Side-chain replacements in a nanobody against stage II sporulation protein AA

The nanobody covers a largely helical surface of stage II sporulation protein AA (anti-sigma F factor antagonist) from Streptomycetaceae, where leucine and methionine lie among histidines and small polar residues. All structures and outcomes here are computed, so every statement about binding is a prediction and not a measurement.

Target sequence: MDLHEDGGLRIVRAEAELDWERSQAFAERIREAARADGARVVVDLSAAVFADSSTLHVLLEARRELADRGGRLVLAGPLGAGIRRLFDLTMTSGHFEFAADTAAARHALENGPPDHLAEREPRSPET

Starting nanobody: DVQLVESGGGLVQPGGSLRLSCAASESDISGDIMAWYRQGPGEQRELVAVILPDGGASYADSVKGRFTISRDNAKNMVYLLMSNLRPEDTAVYYCNRLLGEPWGQGTQVTVSS

Co-folded model of the target and the binder:
């Protein structure tokens, strides 16, 4: 039932605390949203206060899987200080596309790269 | 449990180059985010470079443009090519999964004239 005008835009909202178990449930929700070829997934991090390296792995894996299938991943803020610090401490923010909020993320996905060309590995940090 | 062994350190003159190797055994690291850290005398350990499973890399500002992290997933290896070395790069270098534990013995890099 996840029909969208542009081939399957899905929003996955993060919980406030993404510890080890919640990261697994989060990963499954993202995998479900990312299943279709050309899927466009927004992960809404605006409610998230805490996350650890397991969440980072989930997000990076999702990004790679989406890219392999011609899709895209956008991380929507606003980001809490703890979440921003996780990206800073791991130097990984450059591997993700960020948007100020879910509305901005949707707009970026409507005007972003076509899904058939999204197979190139990202080189720029933020997209 | 993964076993990670760092090697390739040594004494080198300023401006020189070294290639560090990180050999993993007991577990496949091809799906992991891998990183190099370093710890200078009396300093806290700091993240130097990160490499994603697919080869995407990030660097600390202090080494950007001089260091290159790479991986060979078929050999279960991670590398750090260090060029244009400076005395400030003197440290014990450690390889690990990003934010991982425990730490190996590391490999000493000493840049001195």
């Amino acid at each position: 039932m996840d029909l969208h005008e542009d081939g399957g835009l899905r929003i996955v909202r993060a919980e406030a605390e993404l510890d080890w178990e919640r990261s697994q449930a989060f990963a499954e929700r993202i995998r479900e949203a990312a299943r279709a070829d050309g899927a466009r997934v927004v992960v809404d991090l605006s409610a998230a206060v805490f996350a650890d390296s397991s969440t980072l792995h989930v997000l990076l894996e999702a990004r790679r899987e989406l890219a392999d299938r011609g899709g895209r991943l956008v991380l929507a803020g606003p980001l809490g200080a703890g979440i921003r610090r996780l990206f800073d401490l791991t130097m990984t923010s450059g591997h993700f596309e960020f948007a100020a909020d879910t509305a901005a993320a949707r707009h970026a996905l409507e005007n972003g790269p076509p899904d058939h060309l999204a197979e190139r590995e990202p080189r720029s940090p933020e997209t | 449990d993964v076993q990670l062994v760092e090697s390739g350190g040594g004494l080198v003159q300023p401006g020189g180059s070294l290639r560090l190797s990180c050999a993993a055994s007991e577990s496949d690291i091809s799906g992991d985010i891998m990183a190099w850290y370093r710890q200078g005398p009396g300093e806290q350990r700091e993240l130097v470079a990160v490499i994603l499973p697919d080869g995407g890399a990030s660097y600390a500002d202090s080494v950007k443009g001089r260091f290159t992290i790479s991986r060979d997933n078929a050999k279960n290896m991670v590398y750090l090519l260090m060029s244009n070395l400076r005395p400030e790069d003197t440290a014990v270098y450690y390889c690990n999964r990003l934010l991982g534990e425990p730490w190996g013995q590391g490999t000493q890099v000493t840049v001195s004239s």

Numbering is sequential along each chain and follows no antibody scheme. Initially, binder I33 in CDR1 rests against target H57 and L60, and L52 in CDR2 against target L60 and H95. Binder S58, also in CDR2, hydrogen-bonds to target H95 and the backbone of target M91. Framework L47 and CDR3 residues L98 and L99 gather around target T90.

Each variant is built from and compared with the best design so far, called the reference. Replacements are always in the binder, and target residues are marked as such.

1. According to the structural model, D54E, S58A and L99V together sharply decrease binding. The variant has no reliable pose, so explanations are inferred from the reference. Alanine lacks the hydroxyl that S58 offers to target M91 and H95, and valine may fall short of target S53 and T90. Glutamate lengthens the acid near target R63.

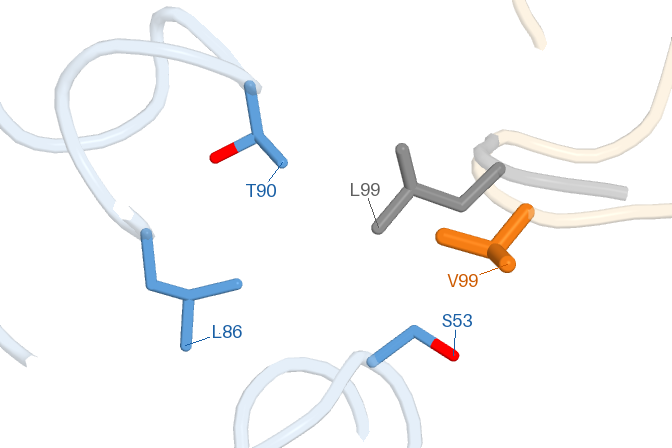
L99V on the reference pose near target S53, L86 and T90, with the old side chain gray, the new one orange and target residues blue. In every panel, a dashed line is a polar contact in that particular model; the text follows the consensus of the predictions, so the two can differ.

2. Versus the reference, the L52E, L99I variant is probably a much weaker binder. It cannot be placed with confidence. Glutamate puts a charge where leucine meets target L60 and H95, which is plausibly costly, while isoleucine moves the side-chain branch at position 99 next to the backbone.

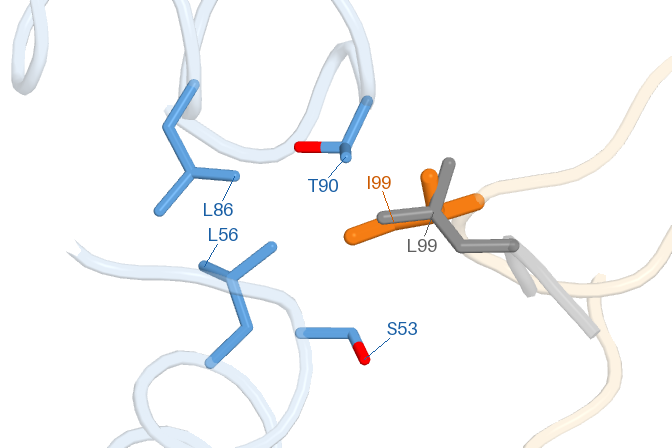
L99I beside target S53, L56, L86 and T90.

3. For D28S, G31S and G56S, predicted binding is lower. The pose is uncertain, and the old contacts explain little: D28 and G31 in CDR1 have no lasting contact, and G56 only grazes target H95. Replacing glycines may restrict the shapes the loops can adopt.

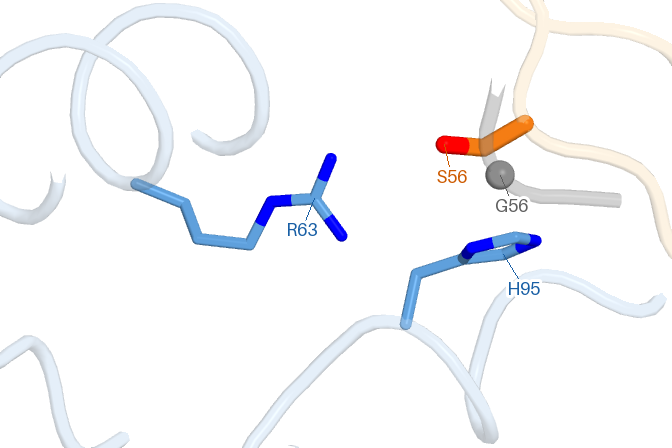
G56S near target R63 and H95.

4. The model predicts that I33F, V50Y and A57P decrease binding. No dependable pose emerges. Aromatic rings may crowd the space beside target H57 and L60 at position 33, and beside target T90 and M91 at position 50. Proline constrains the CDR2 backbone near target H95.

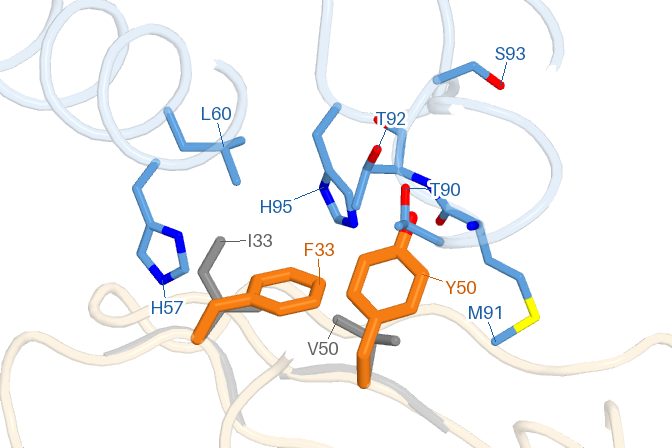
I33F and V50Y on the reference pose, with target H57, L60, T90, M91, T92 and H95.

5. Against the reference, the I33V, L52I, D54N variant is expected to bind far more weakly. Its placement is unresolved. These conservative-looking replacements shrink or reshape the side chains that meet target L60, and also remove a negative charge near target R63.

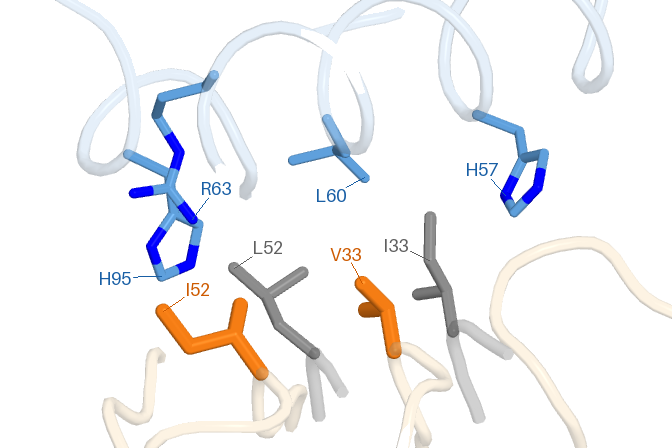
L52I and I33V beside target H57, L60, R63 and H95.

6. For V50I, D54N and Y59L, computed binding is much lower. No trustworthy pose is found. The original residues, all in CDR2, make only marginal contact: V50 with target T90 and M91, D54 with target R63, and Y59 with target M91. These contacts alone do not explain so large a loss.

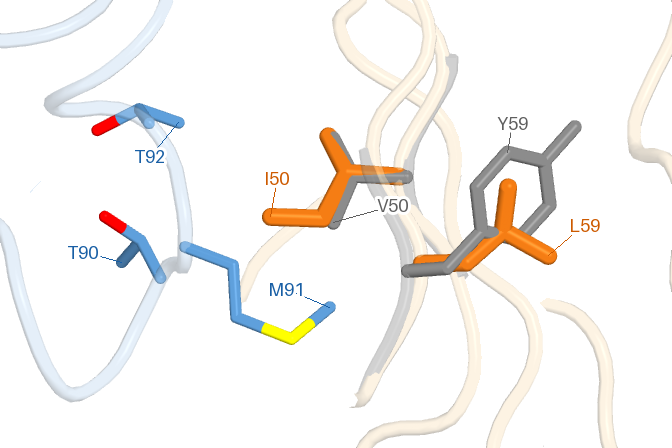
V50I and Y59L on the reference pose near target T90, M91 and T92.

7. According to the model, V50I and Y59L increase binding. Isoleucine, one carbon larger than valine, settles against target M91 and T92, while position 59 still only brushes target M91. Better filling at position 50 is a plausible cause, although the replacements are not separated. Variant 6 differs only by D54N, which makes that replacement responsible for its predicted loss and suggests that the aspartate near target R63 matters despite its light contact. V50I and Y59L enter the reference.

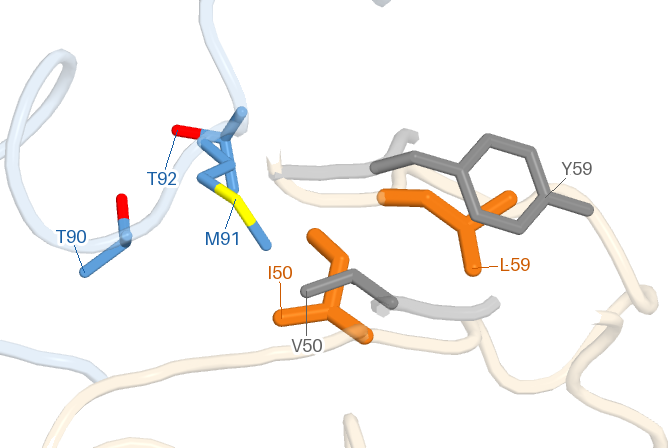
V50I and Y59L beside target T90, M91 and T92.

8. Versus this new reference, the I33V, I50F, S58N variant is probably a much weaker binder. The model gives it no firm position. Valine offers less surface to target L56, H57 and L60, and phenylalanine may overfill the space at target M91 and T92. Asparagine can form hydrogen bonds, but with a different reach from serine.

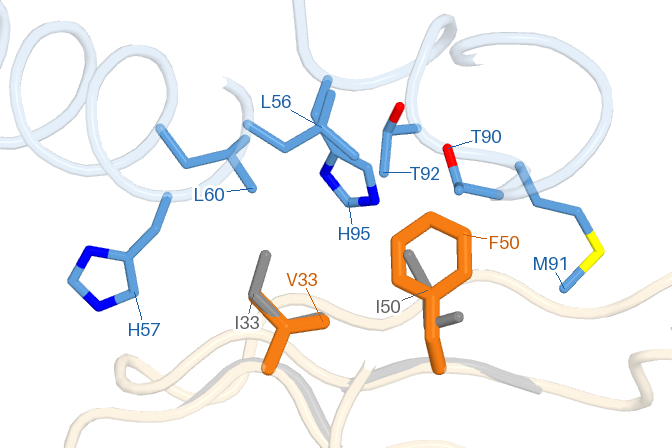
I50F and I33V on the reference pose, with target L56, H57, L60, M91 and T92.

9. For I33F, I50V and G56S, modelled binding is much lower. Here a pose is retained. F33 meets target L56, H57 and L60 as isoleucine does, and S56 remains at the edge of target H95. V50 keeps target M91 but loses target T92, which may contribute. Touching the same residues, as F33 does, need not mean fitting them equally well.

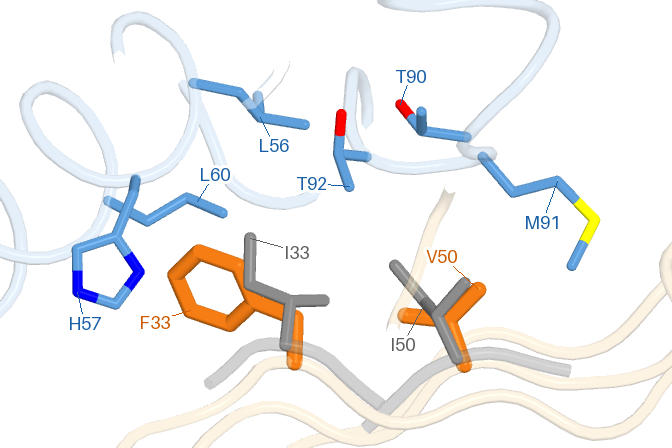
I33F and I50V beside target L56, H57, L60, M91 and T92.

10. In the model, G31S and L52F strongly decrease binding. The pose is indeterminate. G31 only skims target H57, whereas L52 lies firmly against target L60 and H95, where a rigid ring may fit poorly. G31S also appears in variant 3, so neither replacement can be cleared.

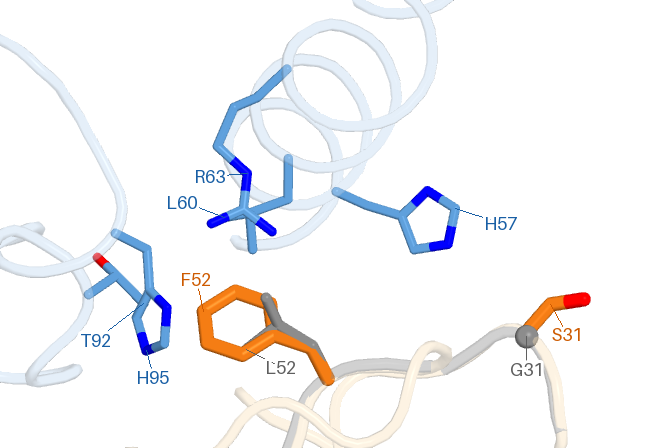
L52F and G31S on the reference pose near target H57, L60, R63 and H95.

11. Relative to the reference, the D32E, I33V, S58R variant is likely to bind far more weakly. It has no convincing pose. Arginine is probably too long to reproduce the hydrogen bonds of S58 to target M91 and H95. Valine again trims position 33, and D32E alters a residue only lightly in contact with target H57.

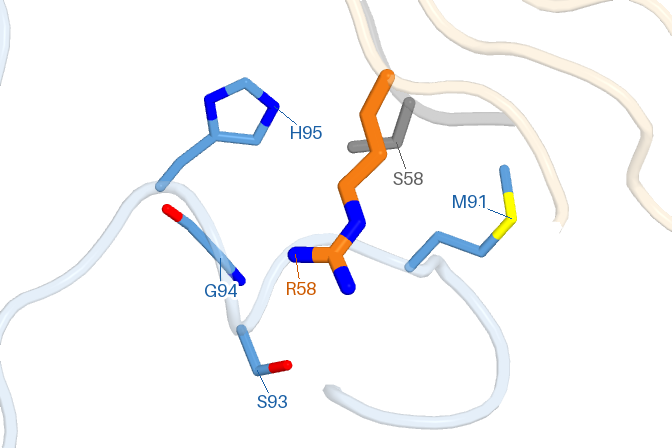
S58R beside target M91, S93, G94 and H95.

12. For I33L, L59P and L98Y, predicted binding falls steeply. The binder is not reliably located. Leucine changes the shape presented to target L56, H57 and L60, and tyrosine adds bulk against target T90. Proline removes a backbone NH immediately after S58 and could disturb its hydrogen bonding.

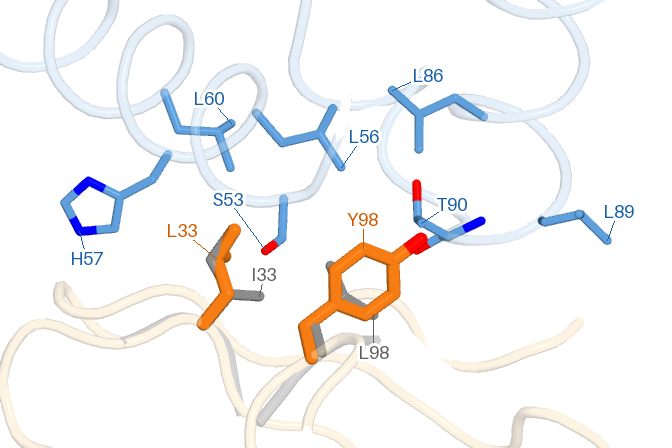
L98Y and I33L on the reference pose, with target L56, H57, L60, L89 and T90.

13. According to the structural model, I33F, I50V and L52F greatly decrease binding. No secure pose results. Positions 33 and 52 both contact target L60, so rings at both may compete for room, while valine shortens the side chain that reaches target T92.

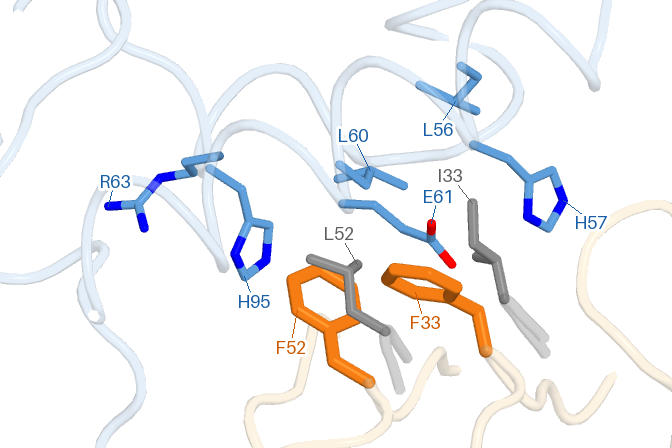
I33F and L52F around target L56, H57, L60, R63 and H95.

14. Versus the reference, the I50M, P53S variant is probably the weaker binder. Methionine makes glancing contact with target T90, M91, T92 and H95 in place of isoleucine's close fit against target M91 and T92. A compact, branched side chain seems to suit this site better than a flexible one. Position 53 stays clear of the target, but losing its proline could loosen CDR2.

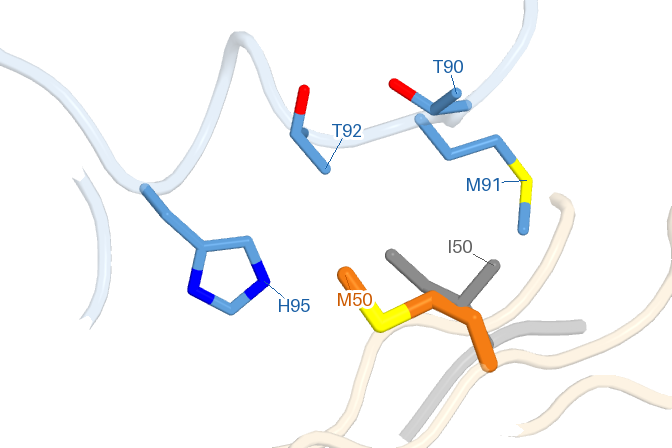
I50M beside target T90, M91, T92 and H95.

15. For G31T, L59Y and L98I, computed binding is much higher. The contacts hardly account for this: T31 still grazes target H57, the restored Y59 grazes target M91, and I98 lies against target T90 as leucine does. Binder L99 even loses its contact with target S53. The β-branched threonine and isoleucine may steady their loops, but no replacement is isolated. All three are carried forward, and in this new reference the backbone of I33 hydrogen-bonds to target H57.

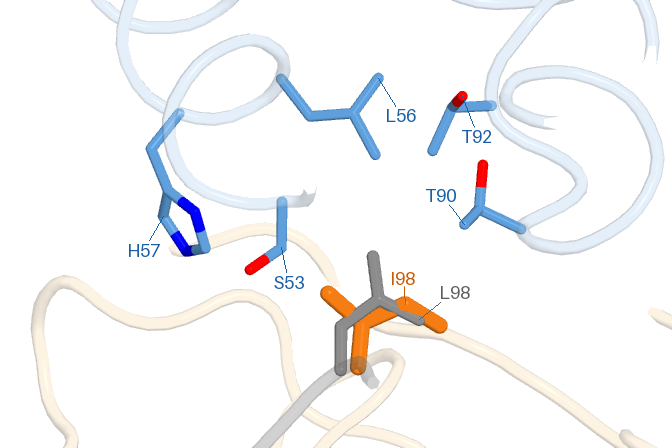
L98I near target S53, L56, H57, T90 and T92.

16. The model predicts that I33L and L52Y sharply decrease binding. The variant's position on the target is uncertain. Leucine could in principle keep the backbone hydrogen bond to target H57, but it branches differently against target L60. Tyrosine brings a ring and a hydroxyl to the site between target L60 and H95.

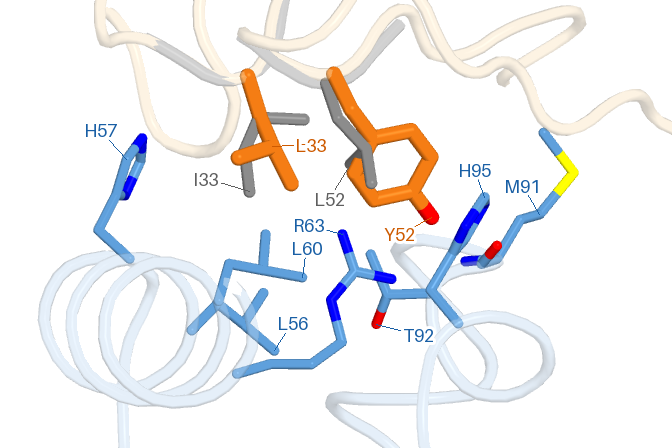
L52Y and I33L on the reference pose, with target L56, H57, L60 and H95.

17. Against the reference, the I33L, L52F, L99W variant is probably far weaker in binding. It too lacks a credible pose. The side chains flanking target L60 change again, and tryptophan may be too large for the place leucine occupies against target T90.

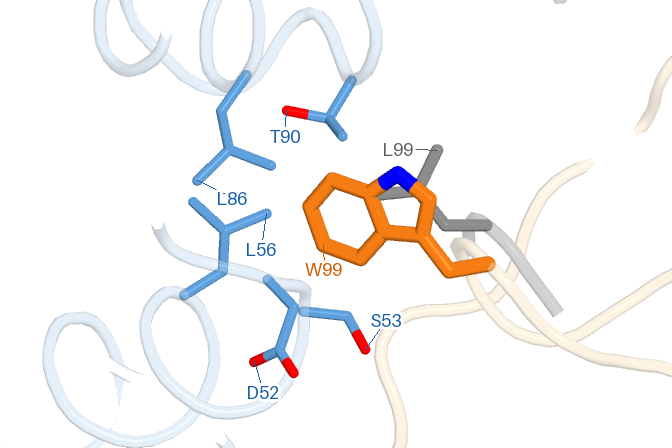
L99W on the reference pose near target S53, L56, L86 and T90.

18. For D32R, A57Y and Y59L, predicted binding is higher. The pose shifts. Where A57 only brushes target H95, Y57 lies along the target loop at E119, R120 and E121, and its backbone hydrogen-bonds to target H95 and the backbone of target E119. The ring plausibly suits the long carbon stems of these charged residues. R32 remains marginal at target H57, as does L59 at target M91 and now E119. The contacts point to A57Y without isolating it, and all three replacements are kept.

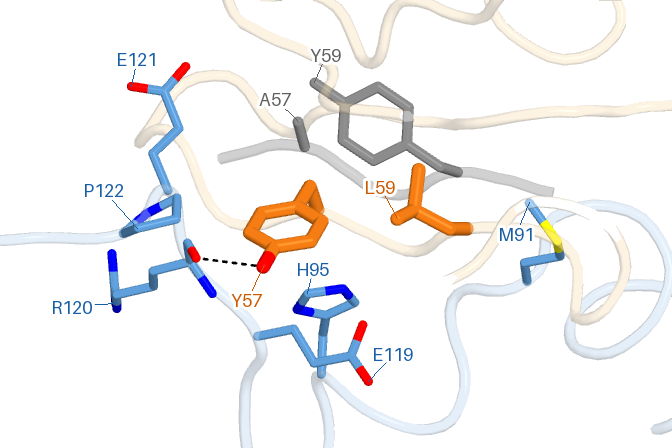
A57Y and Y59L beside target M91, H95, E119, R120 and E121.

19. According to the model, I50V, Y57H and S58R greatly decrease binding. No reliable pose remains. Valine offers less to target T90, M91 and T92, histidine presents a smaller, more polar ring to target E119–E121, and arginine removes the hydroxyl of S58. Any of these may contribute.

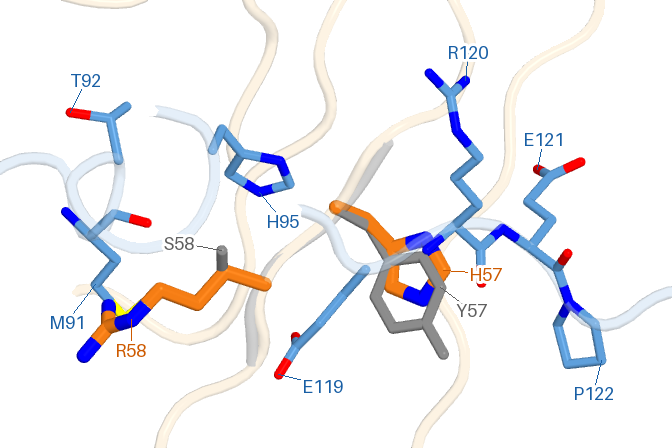
Y57H and S58R on the reference pose, with target M91, H95, E119, R120 and E121.

The best design overall is variant 18, which carries G31T, D32R, V50I, A57Y, Y59L and L98I relative to the start. It is predicted to bind far better than the starting nanobody, and its interface is modelled with confidence.

Final nanobody: DVQLVESGGGLVQPGGSLRLSCAASESDISTRIMAWYRQGPGEQRELVAIILPDGGYSLADSVKGRFTISRDNAKNMVYLLMSNLRPEDTAVYYCNRILGEPWGQGTQVTVSS

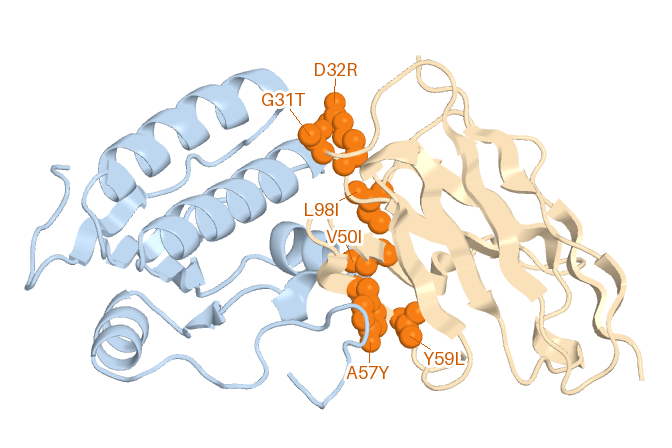
The final complex, with the target pale blue, the binder pale orange and side chains that differ from the start as orange spheres.

The predictions favor medium-sized aliphatic side chains on the helical surface and the adjoining M91 of the target. Binder I33 covers target L56, H57 and L60, and L52 meets target L60 and H95. Binder I50 fills the site at target T90, M91 and T92, with L47, I98 and L99 also against target T90.

Around this core, the predictions favor a small hydroxyl at binder position 58 for target M91 and H95, and aspartate at 54, which in the final model forms salt bridges with target R63 and R120. Tyrosine at 57 extends the interface along target E119–E121, where binder I51 adds side-chain contact and G55 and R71 add backbone hydrogen bonds to target E121.

The clearest replacement to avoid is D54N, the only one whose effect is isolated. Every variant that alters I33, L52, S58 or L99, or places a residue other than isoleucine at 50 once I50 is present, is also predicted to bind more weakly. Those replacements come in combinations, so the caution is less certain for each, but the predictions favor preserving side-chain shape in the core and avoiding aromatic bulk or charge there.